The starting design is an antibody Fv against the ferrous iron transporter FeoA-like domain-containing protein from Methanosarcinaceae. It sits mainly across the target's strands, with one VL loop reaching a helical patch. None of these binders was made or assayed, so all structures and outcomes are predictions.

Target: MIAENSHLSLNPSLKTTTLSSMEPKKAGKISHLETKNTGILQKLIAMGILPGMPVTLLRRSPSYLFEVDQTRYAVDREIANHIYVSY

Starting design: VH: EVQLVQSGAEVKKPGASVKVSCKASGYIFESDTFHWVRQAPGQGLEWIGGIYFVTGYTFYRRKFQGRVTMTADTSTSTVYMELSSLRSEDTAVYYCARVEYDDDELKEYWGQGTLVTVSS VL: DVQVTQSPSSLSASVGDRVTITCRSSQSLNDEYRYNGLSWYLHKPGKAPQLLIYEVSNRASGVPDRFSGSGSGTDFTLTISSLQPEDFATYYCQQSVKSPVTFGQGTKVEIK

Structure prediction before any mutation:
Amino acid sequence: MIAENSHLSLNPSLKTTTLSSMEPKKAGKISHLETKNTGILQKLIAMGILPGMPVTLLRRSPSYLFEVDQTRYAVDREIANHIYVSY
Amino acid sequence: EVQLVQSGAEVKKPGASVKVSCKASGYIFESDTFHWVRQAPGQGLEWIGGIYFVTGYTFYRRKFQGRVTMTADTSTSTVYMELSSLRSEDTAVYYCARVEYDDDELKEYWGQGTLVTVSS
Amino acid sequence: DVQVTQSPSSLSASVGDRVTITCRSSQSLNDEYRYNGLSWYLHKPGKAPQLLIYEVSNRASGVPDRFSGSGSGTDFTLTISSLQPEDFATYYCQQSVKSPVTFGQGTKVEIK
Repeated sequence: MIAENSHLSLNPSLKTTTLSSMEPKKAGKISHLETKNTGILQKLIAMGILPGMPVTLLRRSPSYLFEVDQTRYAVDREIANHIYVSY
Repeated sequence: EVQLVQSGAEVKKPGASVKVSCKASGYIFESDTFHWVRQAPGQGLEWIGGIYFVTGYTFYRRKFQGRVTMTADTSTSTVYMELSSLRSEDTAVYYCARVEYDDDELKEYWGQGTLVTVSS
Repeated sequence: DVQVTQSPSSLSASVGDRVTITCRSSQSLNDEYRYNGLSWYLHKPGKAPQLLIYEVSNRASGVPDRFSGSGSGTDFTLTISSLQPEDFATYYCQQSVKSPVTFGQGTKVEIK
């Protein structure tokens, strides 16, 4: 079920989870953002944290440190729970 | 224990290409990156770009876009940097560096450097 | 691009002196969700650069505690509390917060 535009669709055999539950030192792709807080959603989008972007989780403590497209971010668990990743 | 061993010095003419290798030891995680940094004579350090070793995803400084290609060979644990259309200004020592996180601690390992001389 | 500029370009000091090197970025490196990847390196002729400080203030493994880093926003410092003979080197700040990664121009520390 892998289409040529695979960064826009989920591969059913891939693991999908929140960034907060992602294994450290793993690479994946952002599948979607999920929150009812439009301020958080808009901030994440404006920062380039978008569906289809490659993502790596570097550590979970003291904050979730992750990298998207050469930019590193440090967020708490609440924010990390809004970011869904597939890998 | 972790070592990065670079290929030897190169002498090139303007317009040629050079490919520098950087062989790593030890296990390499999906999140680990390799970067290339150079120092021209009398100058400071200049970042060229980097690569995620396992996935092959690359990112280059705009100045080098179109002239640099970085690749990774997982079977030999080796990264390569190829710089084309060489100019005298490209004369420098080229370093590779491996960046990883080990239990919340940032670790960097540097190769010994490779002198590339561009002269007519 | 984010430029980082060091001050001074060079300095001379005696063993035992307290040395401070500053690094100023052209843009704030603070953001609510952004990681502050401000690092300091030591570089001696004929050797590879050595990471001293990462994330503004974290000492890298094996780095003596006389080295410390501080700062926020656009202003960052490296402090050597008691200069030793082996600390003769050129020091670089580096930001990796925003692509591309950039280094300062370097600060040469000479021991009298």

Numbering runs sequentially along each chain, without an antibody scheme. Binder residues are marked VH or VL, and unmarked ones are the target's.

In CDR-L1, VL Tyr33 nestles among Lys43, Leu44, Met47, Val75 and Ile79, while VL Tyr35 lies over Leu65, Arg72 and Tyr73. CDR-H1 follows Lys25 to Ala27, and VH Tyr101 in CDR-H3 covers Leu58 and Leu65. Acidic binder residues pair with Lys25, Lys43 and Arg59. Each step is compared with the working design, initially this one.

## Step 1: VH 99 and VL 55

VH Val99→Tyr + VL Glu55→Gln is predicted to be harmless, without a gain, and is not kept. VH 99 in CDR-H3 only grazes Arg72 with either side chain. In CDR-L2, the neutral glutamine gives up the salt bridge to Arg59, which appears dispensable in this combination.

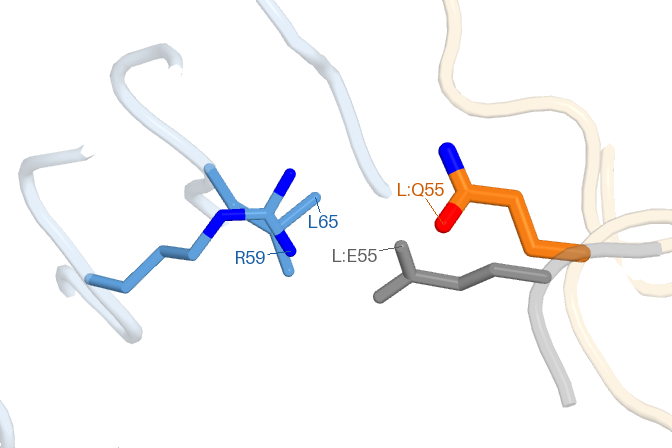
VL Glu55→Gln near Arg59 and Leu65, with the old side chain gray, the new one orange and target residues blue. Each close-up shows one of several predicted models, with close polar atoms joined by dashes; the description keeps to bonds found in a majority of the models.

## Step 2: VL 35 and VL 101

With VL Tyr35→Phe + VL Val101→Tyr, computed binding goes up sharply, and both swaps enter the working design. The phenylalanine still covers Leu65, Arg72 and Tyr73, though without the backbone hydrogen bond to Arg72. In CDR-L3, the tyrosine reaches Arg72, where valine had no lasting contact. An aromatic ring against arginine plausibly helps, but the swaps are not separated here.

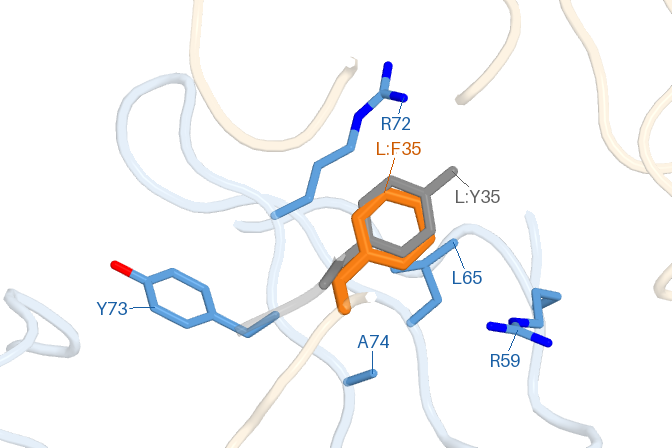
VL Tyr35→Phe beside Leu65, Arg72 and Tyr73.

## Step 3: VH 104 and VL 35

VH Asp104→Tyr + VL Phe35→Trp leaves predicted affinity about level, so the working design stands. The CDR-H3 tyrosine lies against Ser61 and Pro62, where aspartate touched Arg59 to Ser61. Tryptophan keeps the phenylalanine's partners, adding Ala74 and a backbone bond to Arg72. Larger rings seem to fit, with no net benefit.

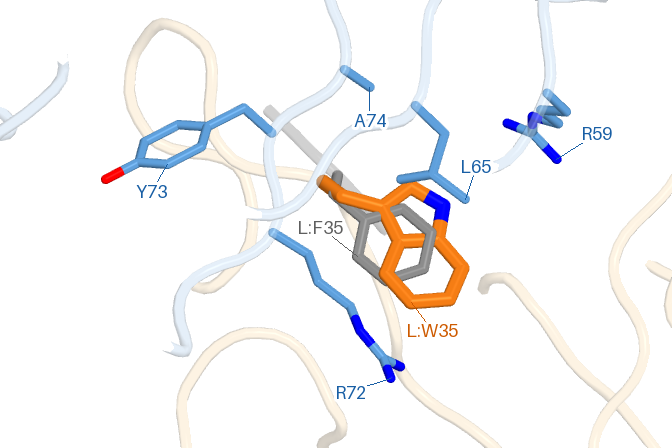
VL Phe35→Trp with Leu65, Arg72, Tyr73 and Ala74.

## Step 4: VH 30 and VL 99

VH Glu30→Lys + VL Ser99→Leu is predicted to be very harmful and is dropped. Beforehand, the glutamate rests on Lys26 and bonds to the Ala27 backbone, and the serine hydrogen-bonds to Gln70. The variant cannot be placed reliably, so its contacts are unknown. Repulsion near Lys25 and Lys26, or loss of the serine hydroxyl, could contribute.

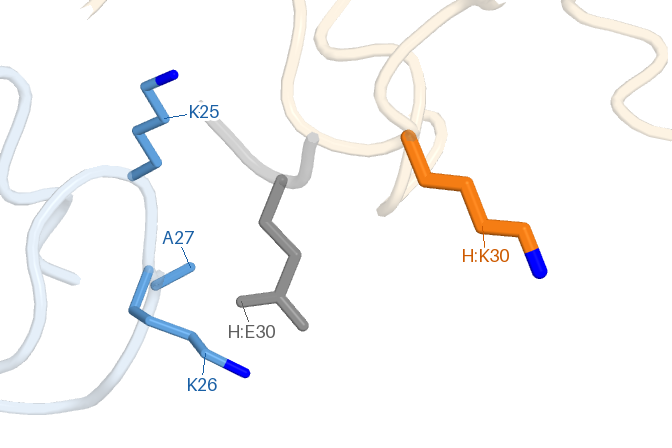
VH Glu30→Lys near Lys25, Lys26 and Ala27, with the variant laid onto the earlier design's pose.

## Step 5: VH 30 and VH 52

Computed binding goes far down with VH Glu30→Tyr + VH Tyr52→Ser, and neither is retained. The new tyrosine still touches Lys26 and Ala27 but loses the hydrogen bond. In CDR-H2, serine gives up the old ring's contacts with Thr56 and Glu67, including a hydrogen bond to the latter. Either loss could explain the fall.

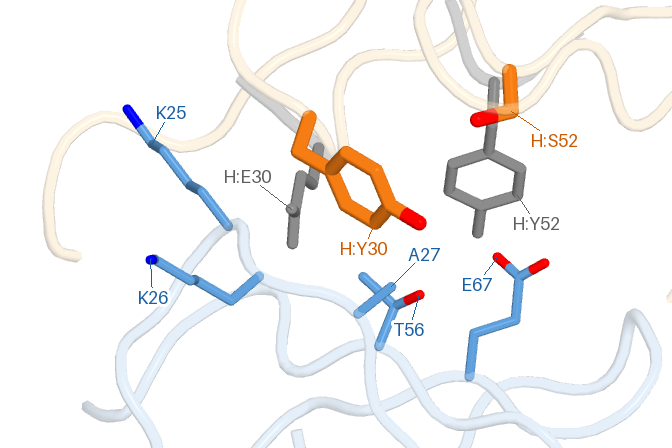
VH Glu30→Tyr + VH Tyr52→Ser with Lys26, Ala27, Thr56 and Glu67.

## Step 6: VH 101 and VL 35

VH Tyr101→Phe + VL Phe35→Ser makes little difference to computed binding and is set aside. VH Phe101 stays on Leu58 and Leu65, trading Arg59 for Arg72 and losing its backbone bond to Lys25. VL Ser35 leaves Leu65 but hydrogen-bonds to the Arg72 backbone, which may offset the missing ring.

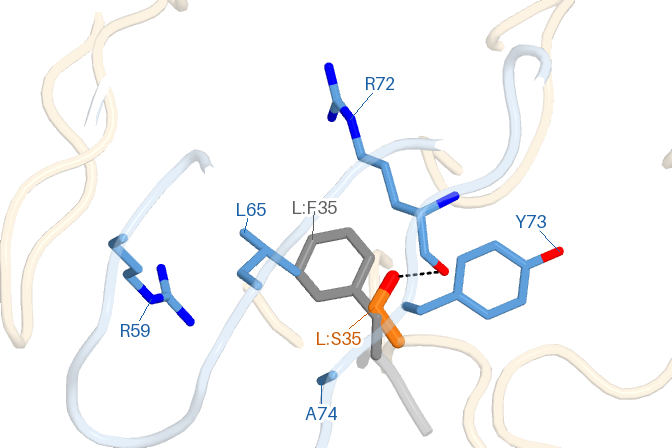
VL Phe35→Ser beside Leu65, Arg72 and Tyr73.

## Step 7: VH 57 and VL 34

After VH Tyr57→Asn + VL Arg34→Leu, predicted affinity is higher, and this becomes the working design. The CDR-H2 asparagine lets go of Gln70. In CDR-L1, where arginine only brushed Ala74, leucine settles against Met47 and Tyr73. Covering that hydrophobic surface is a possible source of the gain, though neither swap is tried alone.

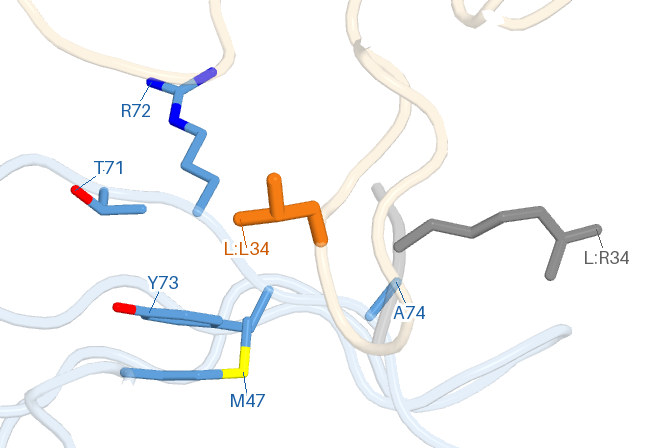
VL Arg34→Leu with Met47, Tyr73 and Ala74.

## Step 8: VL 99 and VL 101

VL Ser99→Ala + VL Tyr101→Leu is predicted to be harmless but no improvement, and is not adopted. Alanine loses the side-chain hydrogen bond to Gln70 while keeping the backbone one. Leucine lacks the tyrosine's contact with Arg72. Neither the serine hydroxyl nor the ring looks essential here.

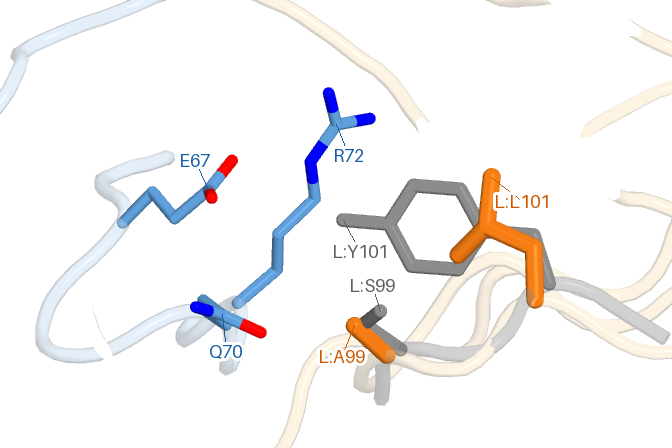
VL Ser99→Ala + VL Tyr101→Leu near Glu67, Gln70 and Arg72.

## Step 9: VH 31 and VL 101

VH Ser31→Ala + VL Tyr101→Val gives much lower predicted affinity and is discarded. Alanine holds the backbone bond to Lys25 but loses Leu58, and valine falls short of Arg72. Leucine lost that same Arg72 contact harmlessly in step 8, which casts suspicion on the alanine. However, this valine was also replaced in the large gain of step 2, so either swap may be responsible.

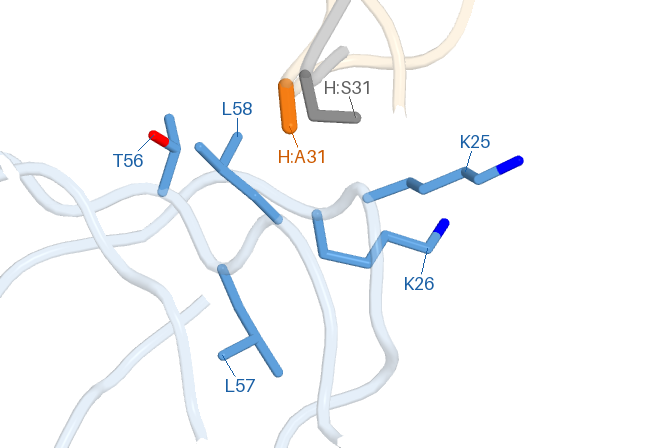
VH Ser31→Ala beside Lys25, Thr56 and Leu58.

## Step 10: VH 101 and VL 96

With VH Tyr101→Leu + VL Ser96→Asp, computed binding goes down, and the working design is unchanged. Leucine retains Leu58 but loses Arg59 and Leu65. The CDR-L3 aspartate forms a salt bridge with Arg72, which serine hardly reached. That bridge may be too little to repay the lost aromatic coverage, or may carry its own desolvation cost.

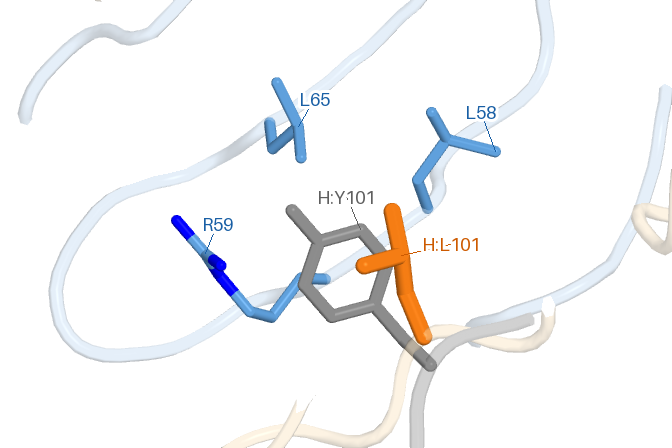
VH Tyr101→Leu with Leu58, Arg59 and Leu65.

## Step 11: VL 31 and VL 35

VL Asp31→Arg + VL Phe35→Asn is predicted to be harmful and is left behind. Reversing the charge in CDR-L1 removes the salt bridge to Lys43. Asparagine keeps the phenylalanine's partners, and a polar serine was tolerated there in step 6, so the reversal is the likelier cause. CDR-L3 also loses contacts with Gln70 and Arg72.

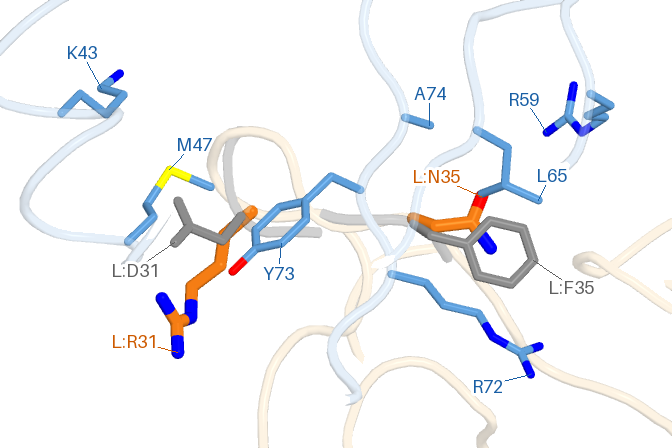
VL Asp31→Arg + VL Phe35→Asn near Lys43, Leu65, Arg72 and Tyr73.

## Step 12: VH 29 and VH 30

For VH Phe29→Trp + VH Glu30→Tyr, predicted affinity is lower, and the pair is not kept. Either ring at VH 29 rests on Lys25. The tyrosine only skims Lys25 and Lys26 and, as in step 5, loses the bond to the Ala27 backbone. This suggests that glutamate suits the lysine-rich edge better.

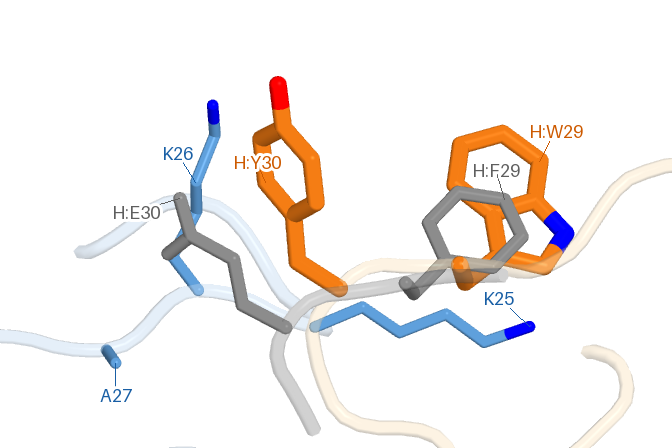
VH Phe29→Trp + VH Glu30→Tyr along Lys25, Lys26 and Ala27.

## Step 13: VH 31 and VL 55

VH Ser31→Gln + VL Glu55→Asp sends computed binding steeply down, so the working design stays. Glutamine remains on Lys25 but loses Leu58, and the backbone bond from VH Tyr101 to Lys25 disappears. The shorter aspartate no longer reaches Arg59. Since losing that bridge was tolerated in step 1, crowding at VH 31 seems the more probable cause.

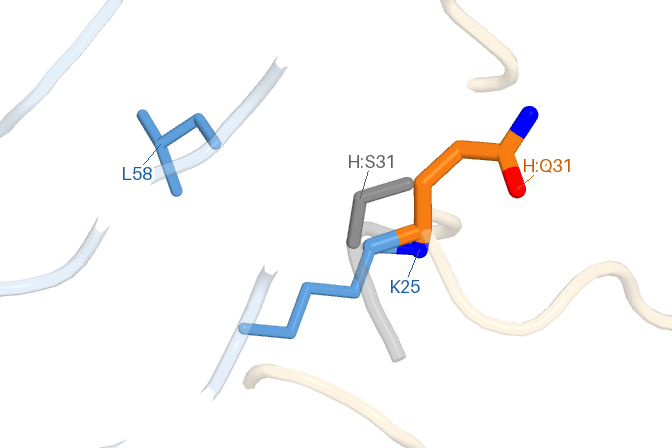
VH Ser31→Gln near Lys25 and Leu58, with the old binder laid onto the new pose.

## Step 14: VH 101 and VL 34

VH Tyr101→Phe + VL Leu34→Gly is predicted to be roughly neutral and is not carried forward. Phenylalanine again holds Leu58 and Leu65 and trades Arg59 for Arg72. Glycine gives up Met47 and Tyr73. Either the leucine matters less than step 7 suggests, or new CDR-H3 contacts compensate, including a salt bridge from VH Asp102 to Lys25.

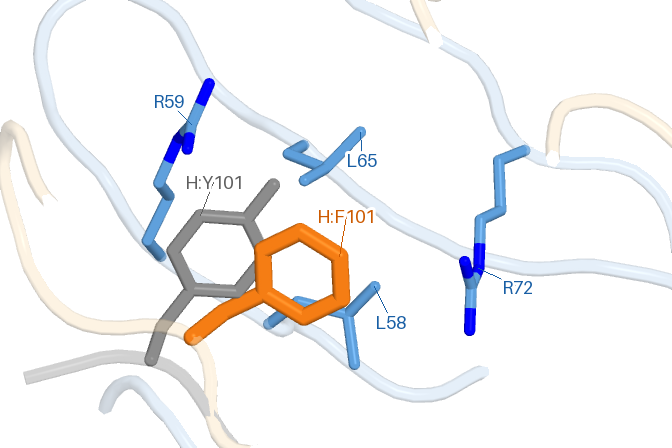
VH Tyr101→Phe with Leu58, Arg59, Leu65 and Arg72.

## Step 15: VH 99 and VH 101

VH Val99→Gly + VH Tyr101→Phe is predicted to be helpful, and both swaps join the working design. Neither residue at VH 99 has a lasting target contact, and phenylalanine keeps the tyrosine's partners, so the local contacts do not explain the gain. Glycine may let the loop settle differently, as new bonds appear from VH Glu30 to Lys25 and from VL Ser96 to Arg72.

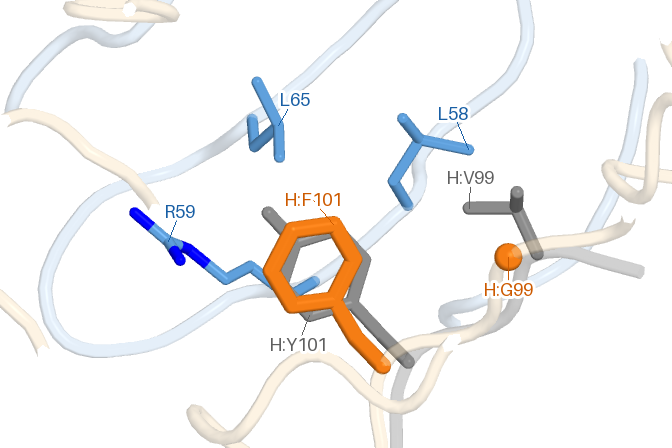
VH Val99→Gly + VH Tyr101→Phe with Leu58, Arg59 and Leu65.

## The resulting design and what the target favors

The step 15 design ranks highest overall, with predicted affinity far above the start. It carries VH Asn57, VH Gly99, VH Phe101, VL Leu34, VL Phe35 and VL Tyr101, and its interface is modelled with confidence.

Final design: VH: EVQLVQSGAEVKKPGASVKVSCKASGYIFESDTFHWVRQAPGQGLEWIGGIYFVTGNTFYRRKFQGRVTMTADTSTSTVYMELSSLRSEDTAVYYCARGEFDDDELKEYWGQGTLVTVSS VL: DVQVTQSPSSLSASVGDRVTITCRSSQSLNDEYLFNGLSWYLHKPGKAPQLLIYEVSNRASGVPDRFSGSGSGTDFTLTISSLQPEDFATYYCQQSVKSPYTFGQGTKVEIK

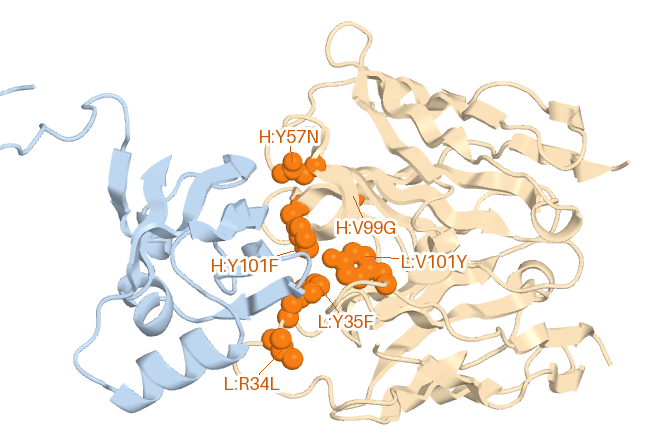
The whole final complex, with the target pale blue, the binder pale orange and side chains that differ from the start as orange spheres.

Because the swaps come in pairs, preferences at single positions are inferences. On VH, the predictions favor glutamate at 30 and serine at 31 along Lys25 to Ala27, tyrosine at 52 against Thr56 and Glu67, and an aromatic ring at 101 over Leu58 and Leu65, ideally phenylalanine together with glycine at 99.

On VL, they favor an acid at 31 facing Lys43. VL Tyr33 occupies the helical patch in both the first and final designs, though it is never varied. Leucine at VL 34 and phenylalanine at VL 35 suit the surface around Met47, Leu65 and Tyr73, but both positions tolerate alternatives. Near Gln70 and Arg72, the models favor a small residue at VL 99 and tyrosine or leucine at VL 101.

The predictions argue against positive charge at VH 30 or VL 31, tyrosine at VH 30, replacing VH Ser31, removing the rings at VH 52 or VH 101, and valine at VL 101. An added contact, even a salt bridge, does not by itself mean higher predicted affinity.